Scientist: The target is the mannitol-specific phosphotransferase enzyme IIA component from bacteria.

Target sequence: MSEPAAALLHPRAVRLDAVAADRDDAVRQCGWLLAEVGAVTSAYTDSMLERERSISTYLGEGVAIPHGTASGKNAVRRDALAVLRFPDEVDWDGHPVTLAIAIAARGDGHMAILAELAQILLDPDRARGLREATTADEIIRLLQPAEDPEPEKEPEEEGSAL

Starting minibinder: MKHKEEILRRGKEIFKRLKEAGYTIEEAIYVLKKGGFKYIANKYGEDEAKEFYKGLSLEEFKELFEDFKDQISDEKLKKAWEEMIEEANQ

Here is the predicted structure of the unmutated complex.
């Protein structure tokens, strides 16, 4: 059974004004944040660096999804996400990245998370929301499953609908 | 339908990025079947999502995964497409 992406993101695992010197620094910050919230041991950061150096995890539209190697899953204590935004951008093998969604997962959890993220990234409004969010709660809300058919009583703005 | 062209264009771009990020064809097909269906259903309705998957031709399916042609034979890709179409009709 897959867990929704929002359930995997602790509010303390969100950094919206991060600054990184380069891609490796950004990946280290992701691993350190995952460790800070108890999701991984410190060995996971080295695994994430190994994975990123092998093949970039860039997914387009300014987003990367750093994660560890298959063997690095031994450093994962529980499935979790961390979200880091880099307003000044980070050069990710020639791609500008402003948002890293770091993944700690074991076994089949990684693919369930990836499918949830793809659903979100396919939606231009949700993808833009992730880039523009100003609070951890906004990020978590945008990662919630979109199971409701449509919102009742849209957020109020002079008769506008989203 | 209008939505089909945009959905295919965005889907192809995501699968290209997944290939470049080192994911396998099996993983990408999982994303199509799980993430893609949810996206279309949530945005356009469940009937529209079913119509999209029922109407996805083998040619369009192959085009979505064009960047994975080095990982899978045409025969295996066709079988995956047949399974997806069968699931969409249930």
């Amino acid at each position: 059974m897959s867990e929704p992406a929002a359930a995997l993101l602790h509010p303390r695992a969100v950094r919206l004004d991060a600054v990184a010197a380069d891609r490796d620094d950004a990946v280290r910050q992701c691993g350190w944040l995952l460790a800070e919230v108890g999701a991984v041991t410190s060995a996971y950061t080295d695994s994430m660096l190994e994975r990123e150096r092998s093949i970039s995890t860039y997914l387009g539209e300014g987003v990367a999804i750093p994660h560890g190697t298959a063997s690095g899953k031994n450093a994962v204590r529980r499935d979790a996400l961390a979200v880091l935004r880099f307003p000044d951008e980070v050069d990710w093998d020639g791609h500008p990245v402003t948002l890293a969604i770091a993944i700690a997962a074991r076994g089949d959890g990684h693919m369930a998370i990836l499918a949830e993220l793809a659903q979100i990234l396919l939606d231009p409004d949700r993808a833009r929301g992730l880039r523009e969010a100003t609070t951890a709660d906004e990020i978590i809300r945008l990662l919630q499953p979109a199971e409701d058919p449509e919102p009742e009583k849209e957020p109020e703005e002079e008769g506008s609908a989203l | 339908m209008k939505h089909k062209e945009e959905i295919l264009r965005r889907g192809k771009e995501i699968f290209k990025r997944l290939k470049e990020a080192g994911y396998t064809i099996e993983e990408a097909i999982y994303v199509l079947k799980k993430g893609g269906f949810k996206y279309i259903a949530n945005k356009y309705g469940e009937d529209e999502a079913k119509e999209f998957y029922k109407g996805l031709s083998l040619e369009e399916f192959k085009e979505l995964f064009e960047d994975f042609k080095d990982q899978i034979s045409d025969e295996k890709l066709k079988k995956a497409w047949e399974e997806m179409i069968e699931e969409a009709n249930q």

Colleague: All structures and effects on binding here are computed, with nothing measured in an assay.

Scientist: For the first trial, rate Y39K+N42Y as a change to the starting binder, our reference until something beats it.

Colleague: Very harmful, the predictions say. Binder Y39 lies against target Q119, L122 and D123, while binder N42 hydrogen-bonds to Q119 and touches target A146. The variant has no reliable pose. Losing the ring at 39 may hurt, but either replacement could be responsible.

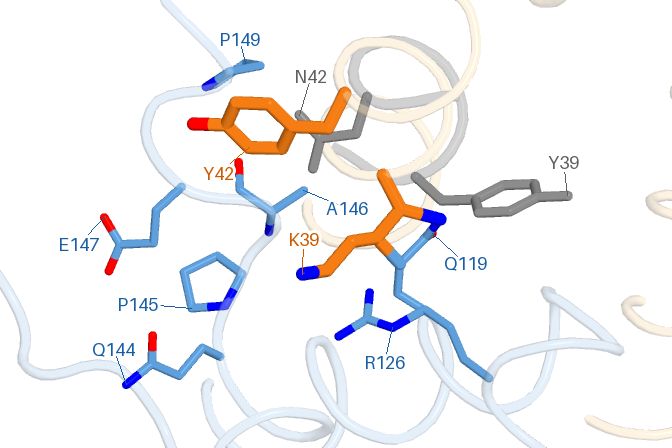
Y39K+N42Y near target Q119, R126 and A146, with old side chains gray, new ones orange and target residues blue. Only one of the repeated predictions is pictured each time, with dashes for its possible hydrogen bonds; the text goes by what most predictions agree on, which may be fewer bonds.

Scientist: Will R10K+Y39N let the binder engage the target more strongly?

Colleague: No, far less strongly, by prediction. R10, on the binder's first helix, forms a salt bridge with target E61, hydrogen-bonds to the target backbone at L121 and L122, and rests against L122 and P124. Lysine keeps the charge but offers fewer hydrogen bonds, and asparagine lacks tyrosine's broad face. Both may matter, though the variant cannot be placed with confidence.

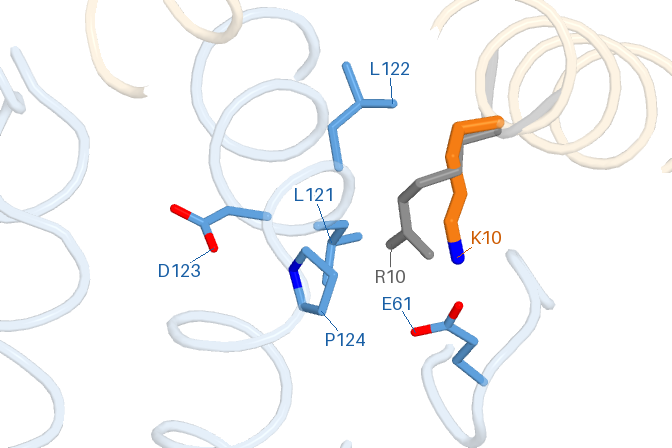
R10K overlaid on the reference pose, near target E61, L121, L122 and P124.

Scientist: Does the R10W+G22P variant bind less well than the reference?

Colleague: Yes, it is expected to bind much less well, and its pose is uncertain. Tryptophan cannot supply the salt bridge to target E61. Binder G22 only grazes target I55, but it sits in a loop that a rigid proline might distort.

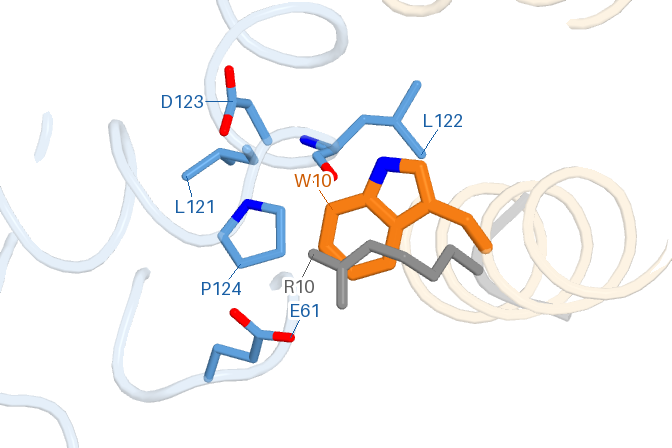
R10W overlaid on the reference pose, beside target E61, L122 and P124.

Scientist: Tell me whether L18I+N42V binds less or more avidly than the reference.

Colleague: Far less avidly, as modelled. Binder L18 presses against target L114, whereas isoleucine merely brushes target L59. Valine at 42 still touches target A146 but cannot hydrogen-bond to target Q119. Binder V31 gains contact with target A115, apparently too little to offset these losses.

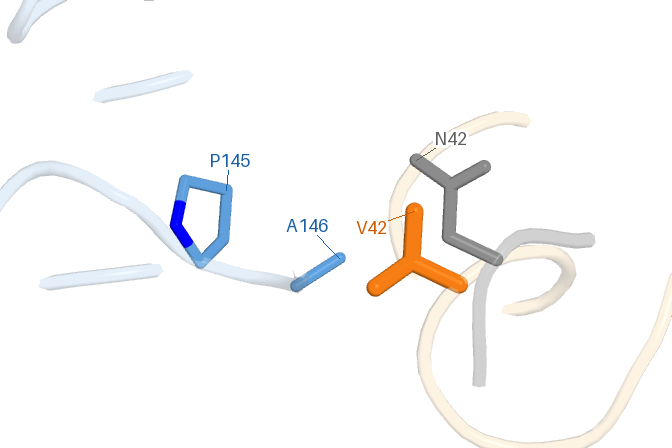
N42V near target P145 and A146, with the old binder overlaid on the new pose.

Scientist: How would you rate G35M+Y39T?

Colleague: Strongly harmful to predicted binding. G35, on the binder's second helix, just reaches target A115 and Q119, so methionine may crowd that helix of the target. Threonine at 39 also removes the ring covering target L122. With no dependable pose, neither explanation is certain.

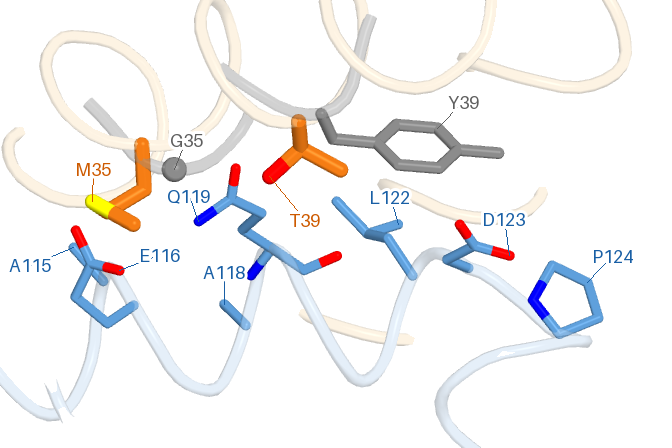
G35M+Y39T overlaid on the reference pose, facing target A115, A118, Q119 and L122.

Scientist: Will Y30V+K38S strengthen binding?

Colleague: No, computed binding is weaker. Binder Y30 spans target M111 and A115, while valine reaches only M111. Binder K38 pairs with target E116 and leans on target Q119; serine loses the salt bridge and hardly meets Q119. Binder Y23 also loses M111. The shorter side chains seem to leave this surface less well covered.

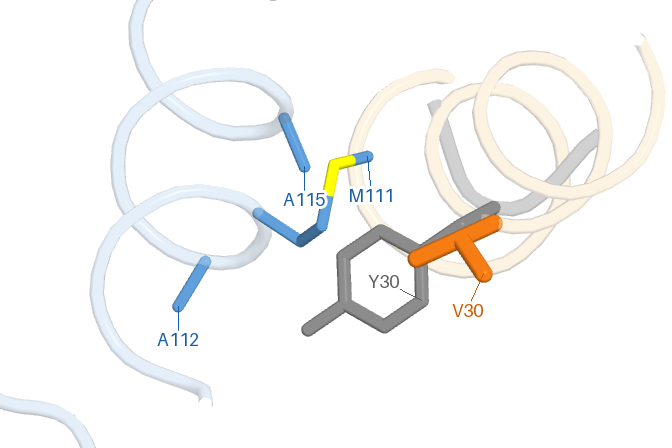
Y30V beside target M111, A112 and A115.

Scientist: Does G35Y+N42I bind less well than the reference?

Colleague: Yes, far less well in the predictions, with no trustworthy pose. Tyrosine may be too bulky for the space facing target A115 and Q119, and isoleucine cannot make the hydrogen bond that binder N42 offers Q119.

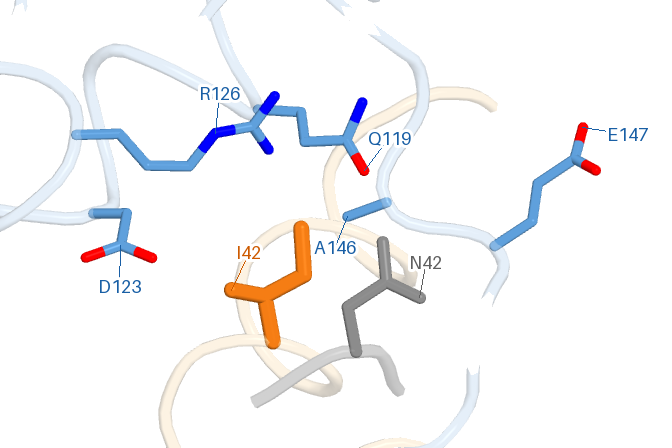
N42I overlaid on the reference pose, near target Q119, R126 and A146.

Scientist: Does Y23H+Y39S bind less or more avidly?

Colleague: Much less avidly, by prediction. Y23, in the binder's loop, nestles against target I65, M111 and L114 and hydrogen-bonds to target H110; histidine retains only L114. Serine at 39 keeps target Q119 but gives up L122 and D123. Binder E27 picks up H110 and L114, and binder Y30 reaches target A112, yet these gains seem a poor substitute for the two tyrosines.

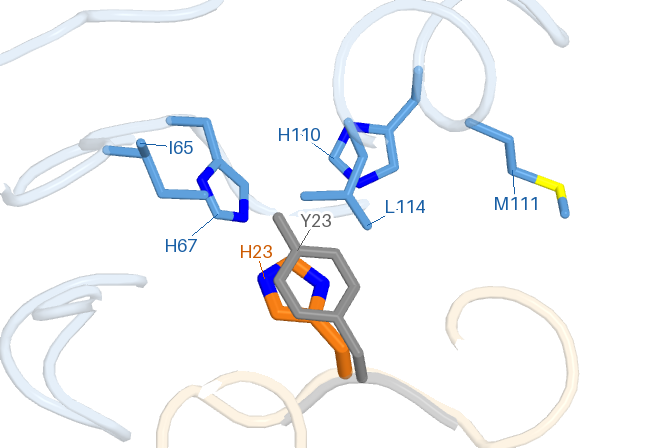
Y23H among target I65, H110, M111 and L114.

Scientist: Rate E20K+G35A as a modification to binding.

Colleague: Harmful, according to the model. Alanine fits against target A115, A118 and Q119, where glycine makes little contact, and binder position 20 only skims target I55 and S56 with either charge. These contacts do not explain the decline.

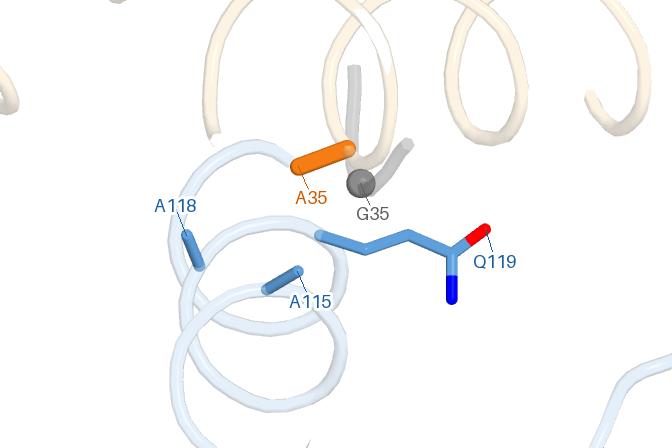
G35A facing target A115, A118 and Q119.

Scientist: Will G35A+E46T let the binder engage more strongly?

Colleague: Yes, more strongly, as predicted, and it becomes the reference, carrying both replacements forward. Alanine turns glycine's glancing touch into packing against target A118 and Q119. Binder V31 gains target A115, while binder Y39 loses Q119. Position 46, on the binder's third helix, has no lasting target contact before or after. Alanine may fill a small gap and steady the helix, but the previous trial also contains it, so the partner matters: E20K may hurt, E46T may help, or both.

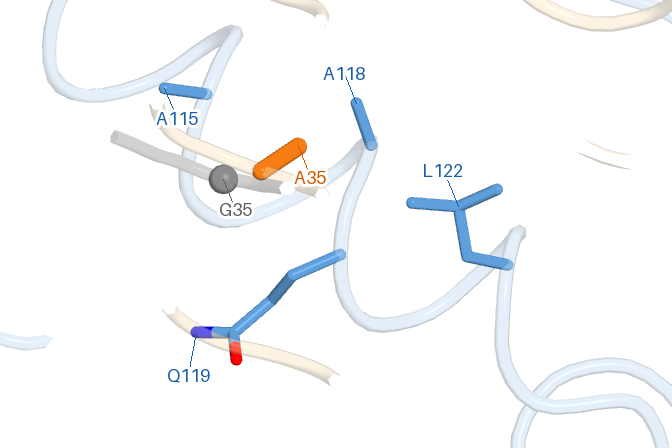
G35A beside target A115, A118, Q119 and L122.

Scientist: Does V31F+G36M bind less well than this new reference?

Colleague: Yes, predicted binding is far poorer. Binder V31 contacts target L114 and A115, and phenylalanine adds M111 and A118. Methionine at 36 settles against target L122, which glycine scarcely reaches. But the binder shifts: its L18 loses target L114, its Y23 loses packing against target H110, and its E13 approaches the like-charged target E61. The added bulk seems to disturb the surrounding fit.

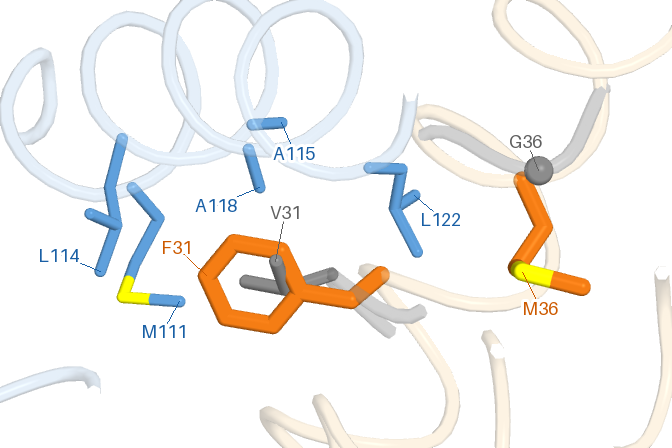
V31F+G36M against target M111, L114, A115, A118 and L122.

Scientist: Tell me whether R10K+E20Q binds less or more avidly.

Colleague: Far less avidly, as computed. In the reference, binder R10 hydrogen-bonds to the backbone of target L122 and lies against L122 and P124; lysine only brushes them. Position 20 stays marginal to target I55 and S56. The pose moves, and binder K38 loses its salt bridge with target E116. This suggests that charge alone cannot replace arginine at 10, although that replacement is not isolated.

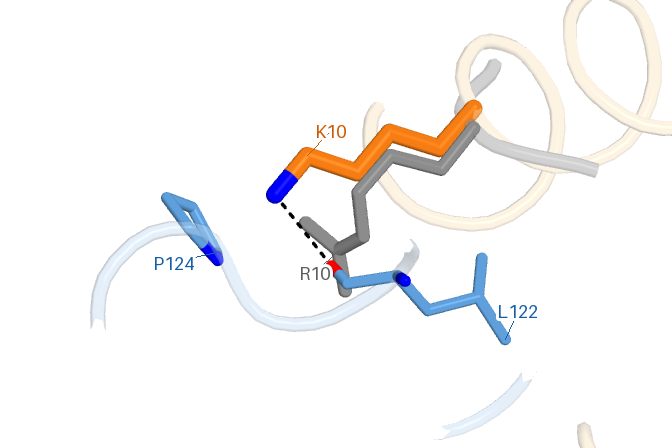
R10K near target L122 and P124.

Scientist: How do you rate G11L+R17Y?

Colleague: Beneficial, the model predicts, and both replacements join the reference. Leucine packs against target L122, which binder G11 hardly touches. Tyrosine keeps arginine's contacts with target L59 and G60 and adds Y58. Binder I14, A35 and Y39 gain target A118, A115 and Q119, respectively, though binder Y23 and V31 lose some packing. Better burial of nonpolar surface is a plausible reason, and either replacement could contribute.

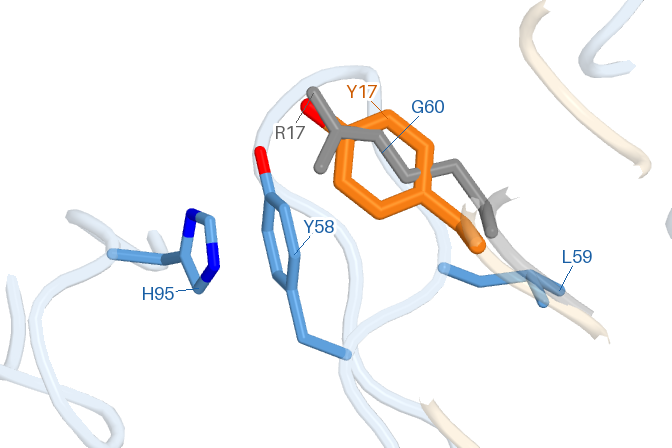
R17Y alongside target Y58, L59, G60 and H95.

Scientist: Will E27L+K38M give a stronger hold on the target?

Colleague: No, a far weaker one is expected, and no convincing pose emerges. Binder E27 rests on target M111, and binder K38 pairs with target E116. Methionine cannot form that salt bridge, a possible cost shared with K38S, but the leucine may also be responsible.

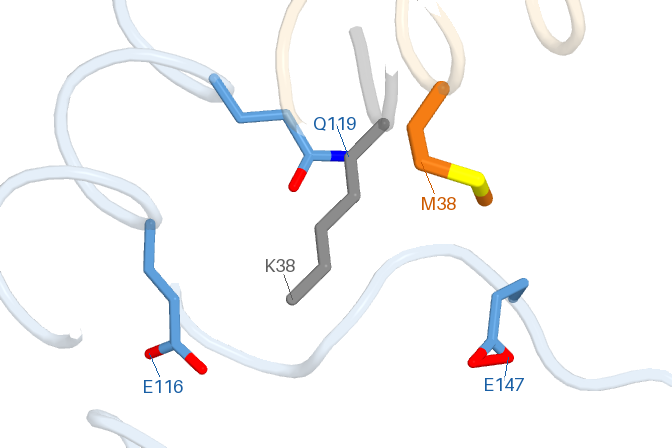
K38M near target E116, Q119 and E147.

Scientist: Does Y17R+E48K bind less well than the reference?

Colleague: No, about as well by prediction, so the reference stands. The restored arginine keeps target L59 and G60 but loses Y58. Binder position 48, previously without steady contact, reaches target A161. The pose shifts and binder R10 loses its salt bridge and backbone hydrogen bonds, while binder Y23 and V31 regain some packing. Tyrosine at 17 thus looks dispensable, unless E48K is compensating.

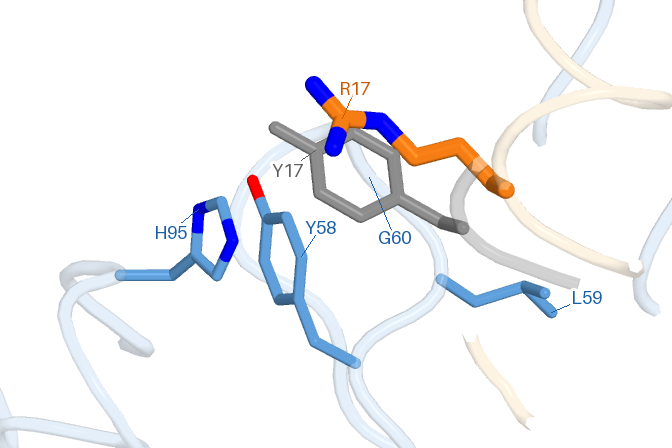
Y17R alongside target Y58, L59, G60 and H95.

Scientist: Does E20D+E48K bind less or more avidly?

Colleague: About equally avidly, as modelled, and neither replacement is kept. Binder E20 skims target I55, S56 and H95, and aspartate skims just the first two. Lysine at 48 finds no stable partner here. Both positions seem peripheral, and the packing gained and lost elsewhere may balance out.

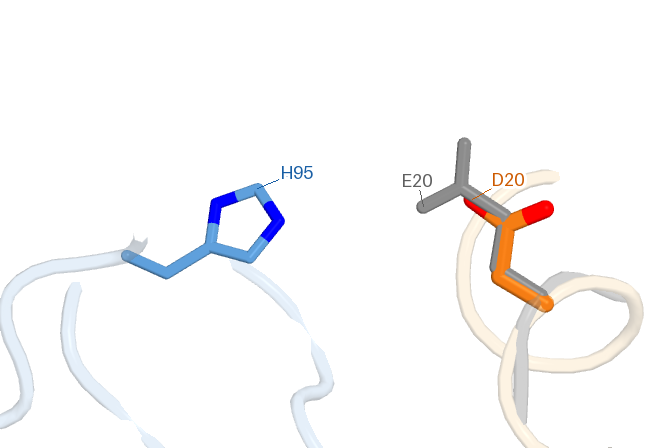
E20D near target H95.

Scientist: Rate K33N+N42H as a modification to binding.

Colleague: Neutral in the predictions, leaving the reference unchanged. Binder position 33 has no persistent target contact either way. Binder N42 touches target A146, and histidine touches target R126 instead. This reference already lacks the hydrogen bond from N42 to target Q119, so there may be little to lose.

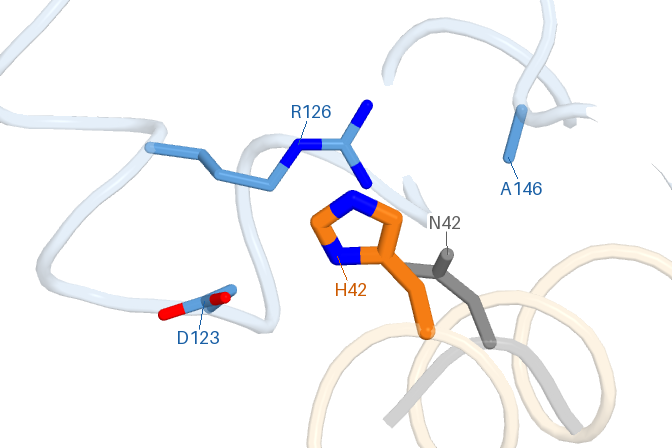
N42H near target D123, R126 and A146.

Scientist: Will H3R+I14M let the binder engage more strongly?

Colleague: No, predicted strength is about the same, and the reference stays. Binder position 3 makes no steady contact with either side chain. Methionine at 14 covers target A118 and L122 as isoleucine does, suggesting that either nonpolar residue suits this patch. Binder A21 and Y23 gain target T57 and I65, respectively, without evident benefit.

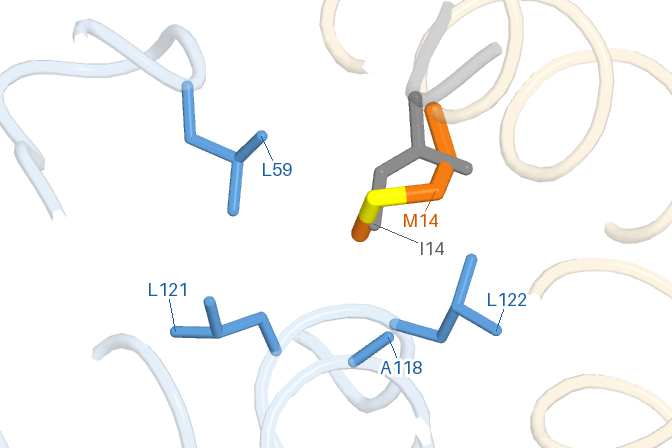
I14M among target L59, A118, L121 and L122.

Scientist: Which design is best overall?

Colleague: The one carrying G11L+R17Y+G35A+E46T. It is predicted to bind far better than the start, with a confidently modelled interface.

Final sequence: MKHKEEILRRLKEIFKYLKEAGYTIEEAIYVLKKAGFKYIANKYGTDEAKEFYKGLSLEEFKELFEDFKDQISDEKLKKAWEEMIEEANQ

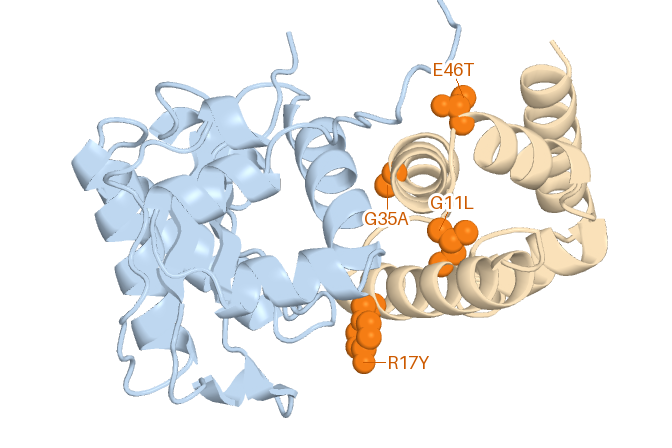
The final complex, with the target pale blue, the binder pale orange and side chains that differ from the start as orange spheres.

Scientist: What does this target want from a binder?

Colleague: The predictions favor closely fitted nonpolar packing along the target helix from M111 to L122. Binder L11, I14 and Y39 gather around L122, binder L18, Y23 and V31 meet L114, and binder E27 and Y30 cover M111. Tyrosine is favored at binder positions 23, 30 and 39, and a small alanine fits at 35. Position 14 appears to accept isoleucine or methionine, and position 17 tyrosine or arginine against the target's L59 and G60 loop.

Around that patch, they favor positive side chains facing the target's acids: binder R10 by target E61 and the L121 and L122 backbone, and binder K38 by target E116. Binder K43 also pairs with target D123 and D125, though no trial changes it.

They disfavor variants that put bulk at binder positions 31, 35 or 36, shrink the tyrosines at 23, 30 or 39, swap L18 for isoleucine, or replace R10 or K38. Since every trial pairs two replacements, these preferences for individual positions remain inferences.